Client: What is the starting design, and how does it sit on its target?

Consultant: It is a nanobody against a peptidase S24/S26A/S26B/S26C domain-containing protein from a Chlorobiota bacterium. Every structure and outcome here is a computer model's judgment, and none is measured.

Client: The target sequence is: MVPAPAGAAPPADDHVEQVLTAEELITDGTTQKVFGCRIVGDSMEGAGIVSGDTVIVRQQETAKVGDVIVVTVDGELTIKRYERIGERAYLYPDDSGYQPLEIREGMSIKILGVVVKLIRNM

The starting nanobody is: QVQLQESGGGLVQAGGSLRLSCAASGNVNFILAAGWYRQAPGKEREFVASINFVGDTKYADSVKGRFTISRDNAKNTVYLQMNSLKPEDTAVYYCAVDLGRTNNPLGGYDYWGQGTQVTVSS

Predicted starting complex, target first:
């Protein structure tokens, strides 16, 4: 698909904004390292991430409040939202059917990166 | 529990090649990083090579250009291809993996193999 002509407003229906190469799609034109993860399970459905989705993850060892992260918790790879309440840090599922996990001293938590894109096969 | 089984060691003439394998079995969820170390008689164990979960590698200066570490995530197996072997490479070779299960202040590896002997004759 080609971009719509400049200056023309489309009808009230959706339109294609631009065409991207696969590299542009995955990197957003940056040199930051990324990797992909296939998602299994439903604990992040509140963030719009469902089983079978692929997420693109910016490789980094830190997170900001509100980031969706890929993380190992005592050696188990998972995907959760990072939150802080006061001095306490939590890993939240984005689904009311699951309980948050408080990050406590003695746990092994290793952040692999921050989710930046979602790719869904049709 | 996790077991690491090294294989591929043996006796080889100088200039030859060997390929070491390290298969992880048991409760293995995700390998964050893996490494190869070696110990010659009367010497301390020394670093040889490492690889992380995105494929970044590091090598000891003494093996750069001759040894290649790789991993096969589907098989939970780590390899060390050793080319242009020298008598100085004679040692017991150990694999190690970081599964993200402990806060280990001395290193990052949760499990170590029992070792495989490599002997390089003149």
């Amino acid at each position: 698909m080609v971009p719509a002509p400049a200056g023309a407003a489309p009808p009230a229906d959706d339109h294609v904004e631009q065409v991207l190469t696969a590299e542009e799609l995955i990197t957003d034109g940056t040199t930051q390292k990324v990797f992909g993860c296939r998602i299994v399970g439903d604990s992040m459905e509140g963030a719009g991430i469902v089983s079978g989705d692929t997420v693109i993850v910016r490789q980094q060892e830190t997170a900001k409040v509100g980031d969706v992260i890929v993380v190992t918790v005592d050696g188990e790879l998972t995907i959760k939202r990072y939150e802080r309440i006061g001095e306490r840090a939590y890993l939240y599922p984005d689904d009311s059917g699951y309980q948050p996990l408080e990050i406590r001293e003695g746990m092994s938590i290793k952040i692999l990166g921050v989710v930046v894109k979602l790719i869904r096969n049709m | 529990q996790v077991q690491l089984q090294e294989s591929g060691g043996g006796l080889v003439q100088a200039g030859g090649s060997l390929r070491l394998s390290c298969a992880a079995s048991g409760n293995v969820n995700f390998i964050l990083a893996a490494g190869w170390y070696r110990q010659a008689p009367g010497k301390e164990r020394e670093f040889v090579a490492s690889i992380n979960f995105v494929g970044d590698t590091k090598y000891a200066d003494s093996v750069k250009g001759r040894f290649t570490i790789s991993r096969d995530n589907a098989k939970n197996t780590v390899y060390l291809q050793m080319n242009s072997l020298k008598p100085e490479d004679t040692a017991v070779y150990y694999c190690a993996v970081d599964l993200g299960r402990t806060n280990n202040p001395l290193g990052g590896y949760d499990y170590w193999g029992q070792g495989t002997q490599v002997t390089v004759s003149s």

Consultant: Numbering runs sequentially along each chain, without an antibody scheme. The nanobody's CDR1 and CDR2 lay F30, L32, F53 and V54 against a largely hydrophobic strand surface that includes the target's F35, L77 and L112. Its N29 hydrogen bonds to target E76, while D56 and D98 form salt bridges with target K33 and K110, respectively. CDR3 also reaches the target's loops at G75, M107 and S108.

Client: The nanobody's N104, in CDR3, has no steady target contact. Is binding lost with N to L at position 104?

Consultant: No, it's predicted to be gained, and this mutant becomes the current lead. The L104 backbone hydrogen bonds to target K110, and nearby L106 now rests against target E61, K110 and L112. N103 loses its contacts, and F30 leaves target L112. Since the new bond uses backbone, leucine probably helps by resettling the loop.

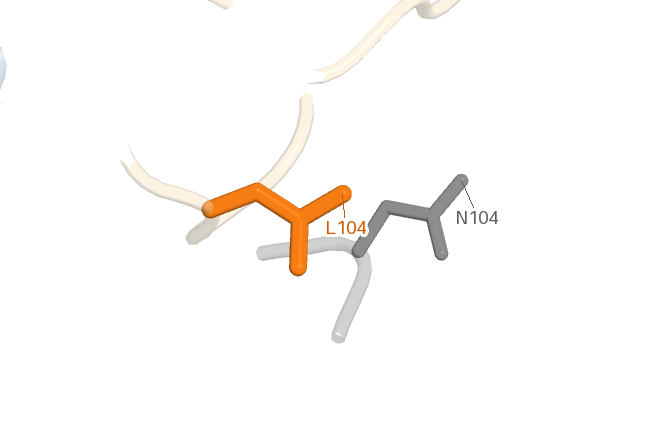
N to L at position 104, with the old binder laid onto the new pose, the old side chain gray and the new orange; target residues, blue in these close-ups, are too distant to appear. The close-ups each come from a single predicted structure, whose polar contacts are dashed; the text follows the consensus of the predictions, so the two can differ.

Client: R101 in CDR3 only grazes target D74, G75 and S108. Would you keep R to F at position 101 or drop it?

Consultant: Drop it; predicted binding suffers badly, and the mutant can't be placed reliably. Such light contacts explain little, though arginine's positive charge may suit the area around the acidic D74.

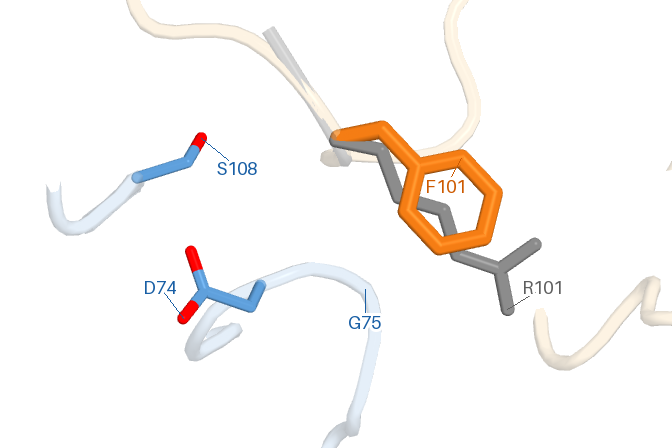
R to F at position 101, with target D74, G75 and S108.

Client: F53 in CDR2 lies against target F35, Q59 and L112. Does binding get worse or better with F to M at position 53?

Consultant: Much worse, the model predicts, with no dependable binding arrangement. Methionine is hydrophobic but flexible, so this patch probably favors a broad, rigid ring.

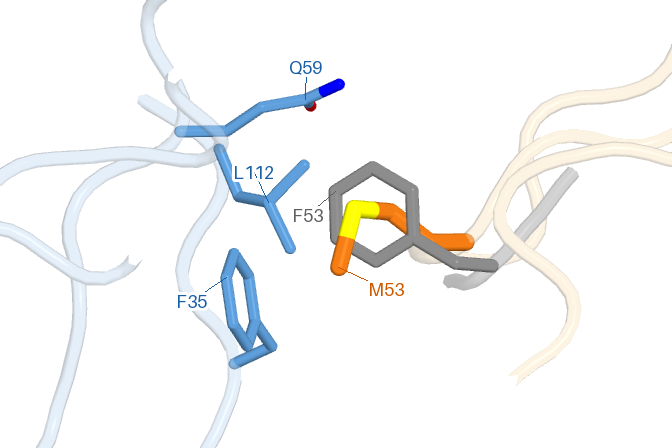
F to M at position 53, with target F35, Q59 and L112.

Client: L99 in CDR3 just brushes target G75. Is binding lost with L to P at position 99?

Consultant: Yes, predicted binding declines sharply. Proline still brushes G75, and R101 and T102 gain hydrogen bonds to target D74 and K110. But N29 loses its packing against target E76 and its bond to the L77 backbone, and L106 leaves target K110. Proline's constrained backbone may disturb how the loops sit together.

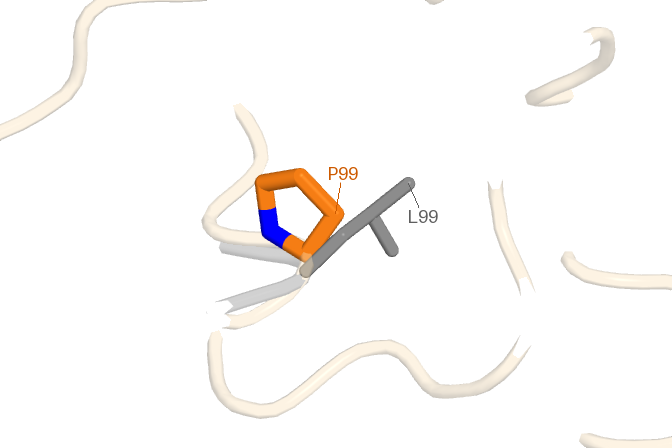
L to P at position 99, with no target residue near enough to draw.

Client: T102 in CDR3 bonds through its backbone to target S108. Would you keep T to A at position 102?

Consultant: Either way; predicted binding hardly shifts, so the current lead stays. Alanine makes the same backbone bond, suggesting that threonine's side chain adds little.

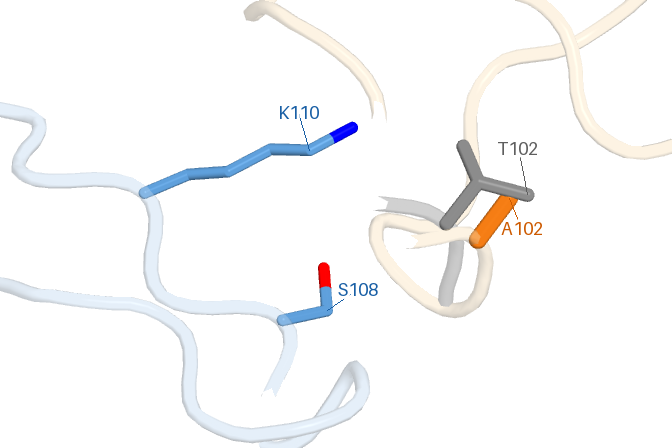
T to A at position 102, with target S108 and K110.

Client: In CDR1, N29 bonds to target E76 and the L77 backbone, while L32 nestles against target T72, K110 and L112. Is binding worse or better with N to S at position 29 plus L to N at position 32?

Consultant: Far worse, by prediction, and the model finds no convincing placement. Serine may be too short for those bonds, and asparagine too polar for that pocket, but the effects can't be separated.

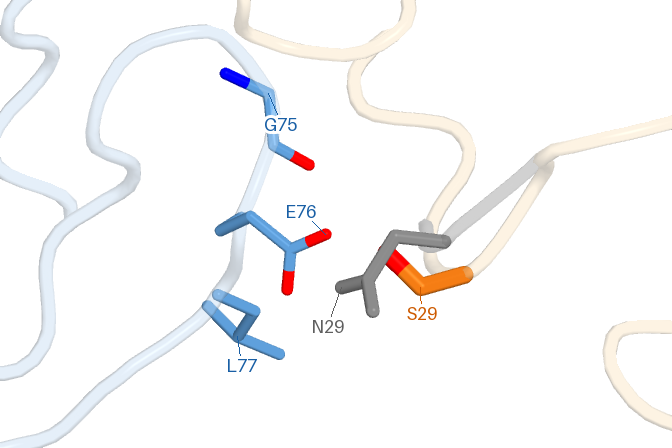
N to S at position 29, laid onto the earlier design's pose, with target G75, E76 and L77.

Client: Back to L99 and its faint contact with target G75. Is binding lost with L to M at position 99?

Consultant: Yes, modelled binding declines. Methionine still skims G75, and N29 gains a bond to that residue's backbone. As with proline, though, N29 loses its E76 packing and L77 bond. Leucine may help position CDR1 indirectly.

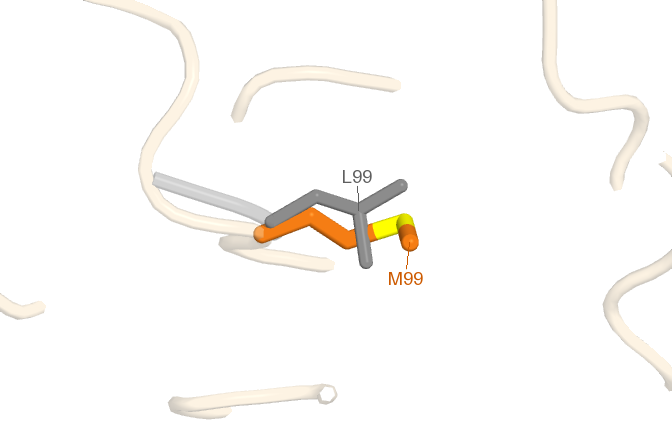
L to M at position 99, with no target residue within drawing range.

Client: Would you keep F to S at position 53, replacing the ring that covers target F35, Q59 and L112?

Consultant: Drop it; expected binding falls steeply, with no trustworthy pose. Small, polar serine presumably leaves that surface uncovered. Together with methionine, this points to a need for the ring's size and shape.

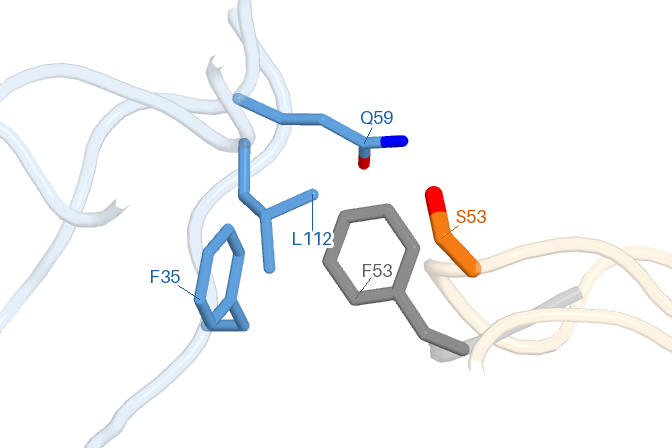
F to S at position 53, laid onto the earlier design's pose, with target F35, Q59 and L112.

Client: N29 bonds to target E76 and L77, and D56 in CDR2 pairs with target K33. Does binding get worse or better with N to I at position 29 plus D to G at position 56?

Consultant: Worse, going by the prediction. I29 still leans on E76 but lacks the hydrogen bonds, and G56 has no lasting contact. Either loss of polar pairing could be responsible.

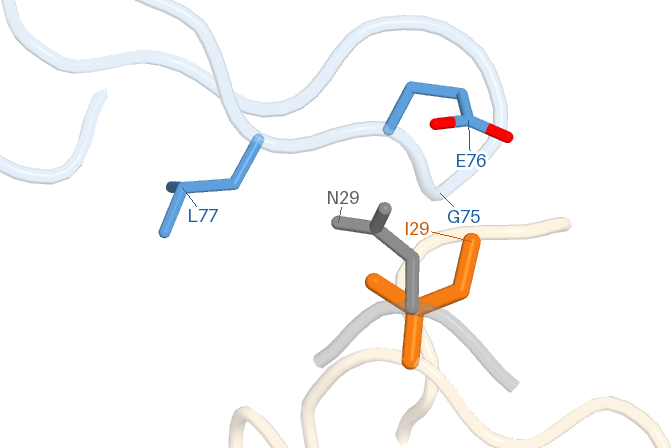
N to I at position 29, with target G75, E76 and L77.

Client: D98 in CDR3 forms the salt bridge to target K110. Is binding lost with D to G at position 98?

Consultant: Yes, computed binding drops heavily, and the placement becomes uncertain. Glycine removes the charge and may loosen the loop, so that salt bridge looks like an anchor.

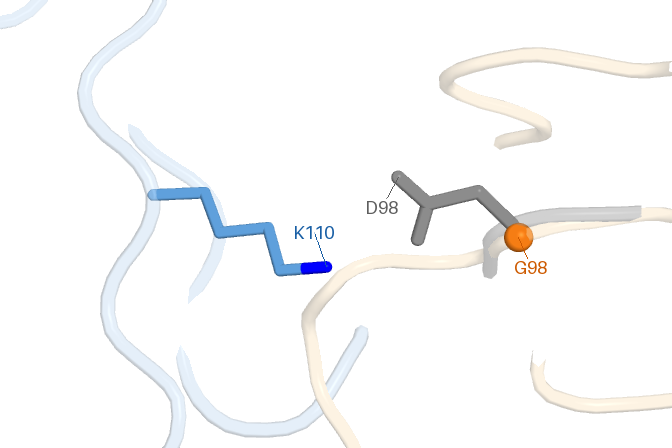
D to G at position 98, laid onto the earlier design's pose, with target K110.

Client: T102 has its backbone bond to target S108, and L106 rests on target E61, K110 and L112. Would you keep T to N at position 102 plus L to I at position 106?

Consultant: Keep them; predicted binding improves, making this the current lead. N102 retains the S108 bond and adds one to K110, while I106 touches only E61. An amide accepting a hydrogen bond from lysine is a plausible gain, but neither substitution can be credited alone.

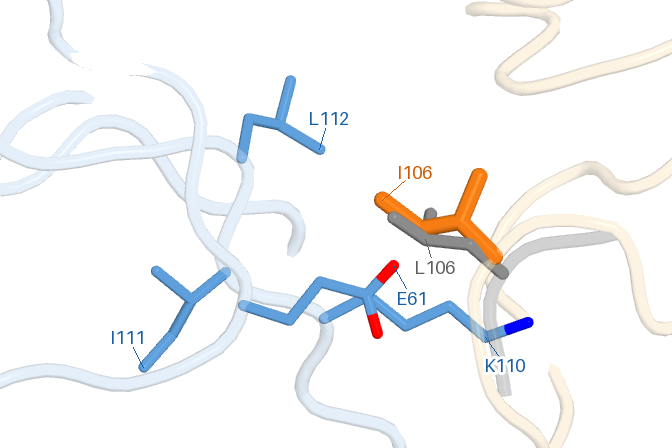
L to I at position 106, with target E61, K110, I111 and L112.

Client: L32 sits against target T72, K110 and L112. Is binding worse or better with L to I at position 32?

Consultant: Better, the model predicts, so this is now the current lead. I32 keeps the same partners, and F30 regains contact with target L112. Isoleucine's different branching may let CDR1 fit more snugly.

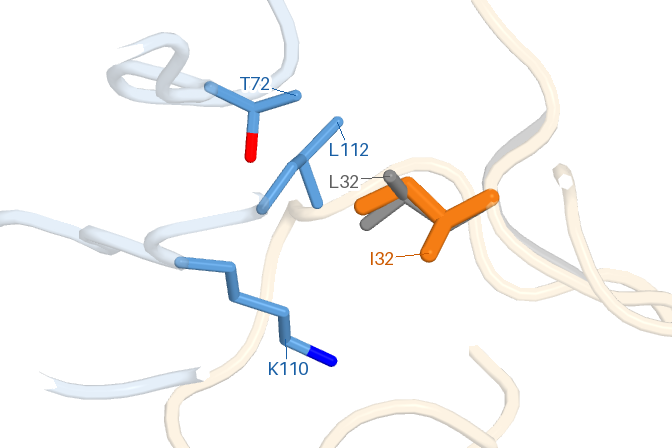
L to I at position 32, with target T72, K110 and L112.

Client: R101 now grazes target D74, G75, E76 and S108, and the L104 backbone bonds to target K110. Is binding lost with R to H at position 101 plus L to F at position 104?

Consultant: Yes, predicted binding declines. H101 stays peripheral, F104 has no stable contact, and I106 leaves target E61. N102 trades its bonds for a backbone bond to K110, while G100 and N103 pick up target S108. CDR3 seems to rearrange unfavorably, through either substitution or both.

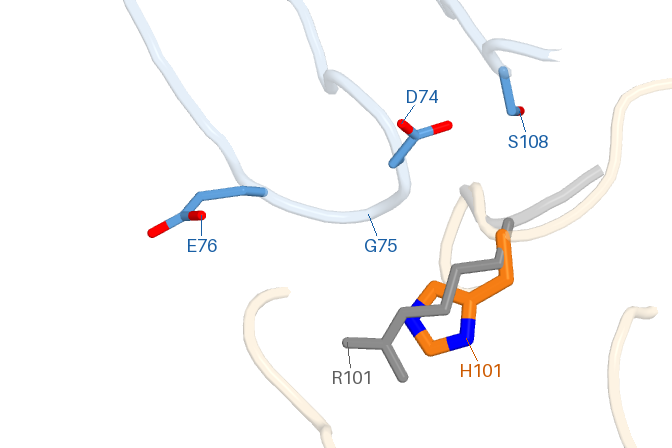
R to H at position 101, with target D74, G75, E76 and S108.

Client: N102 bonds to target S108 and K110. Would you keep N to R at position 102?

Consultant: Drop it; modelled binding suffers. The S108 backbone bond survives but the K110 bond goes, although G100 gains a bond to S108 and I106 touches K110. Arginine's side chain can't accept lysine's hydrogen bond, and their positive charges may repel.

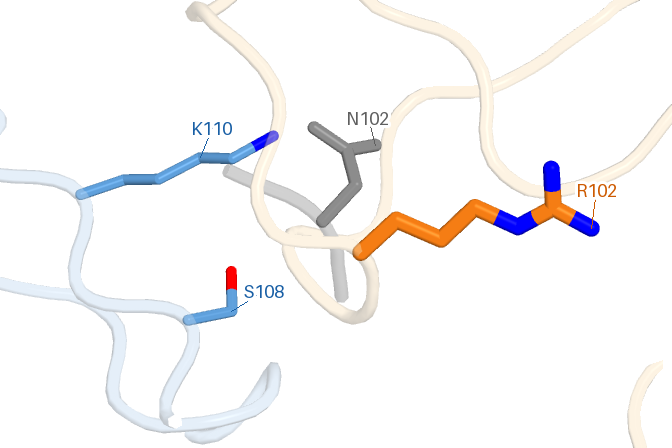
N to R at position 102, with target S108 and K110.

Client: V54 in CDR2 lies against target F35 and Q59. Does binding get worse or better with V to N at position 54?

Consultant: Most likely neither, by prediction, so the current lead keeps valine. N54 still touches F35 and bonds to target Q59 and the V34 backbone. D56 adds contacts with target K33 and Q59, and I106 with K110. The new bonds may merely offset the cost of shedding water from polar groups.

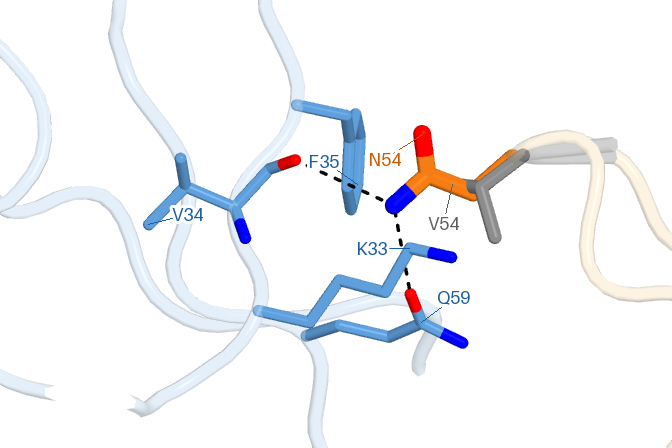
V to N at position 54, with target K33, V34, F35 and Q59.

Client: Which design comes out best overall?

Consultant: The one carrying L to I at position 32, T to N at position 102, N to L at position 104 and L to I at position 106. Its predicted binding is far better than the starting design's, and its interface is modelled with confidence.

Its sequence is: QVQLQESGGGLVQAGGSLRLSCAASGNVNFIIAAGWYRQAPGKEREFVASINFVGDTKYADSVKGRFTISRDNAKNTVYLQMNSLKPEDTAVYYCAVDLGRNNLPIGGYDYWGQGTQVTVSS

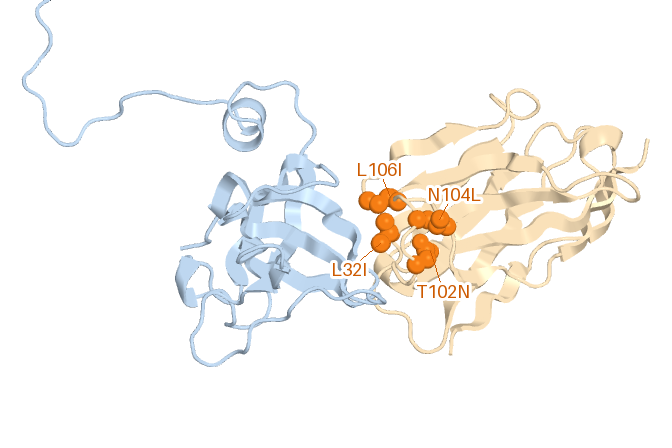
The whole final complex, with the target pale blue, the binder pale orange and side chains that differ from the start as orange spheres.

Client: What does this target want from a binder?

Consultant: The predictions favor hydrophobic cover around the target's F35, L77 and L112, supplied by the nanobody's F53 ring, F30 and branched I32. Target K110 is a hub, pairing with acidic D98, the N102 amide and the L104 backbone. The nanobody's N29 and D56 appear useful as polar partners for target E76 and K33, though they change only alongside other substitutions. Position 54 accepts valine or asparagine.

The predictions argue against replacing the ring at 53, removing the acid at 98, or putting arginine at 102 beside the target's lysine. They also favor leaving the nanobody's L99 and R101 alone: residues with little direct contact can still matter, perhaps by shaping the loops that do the binding.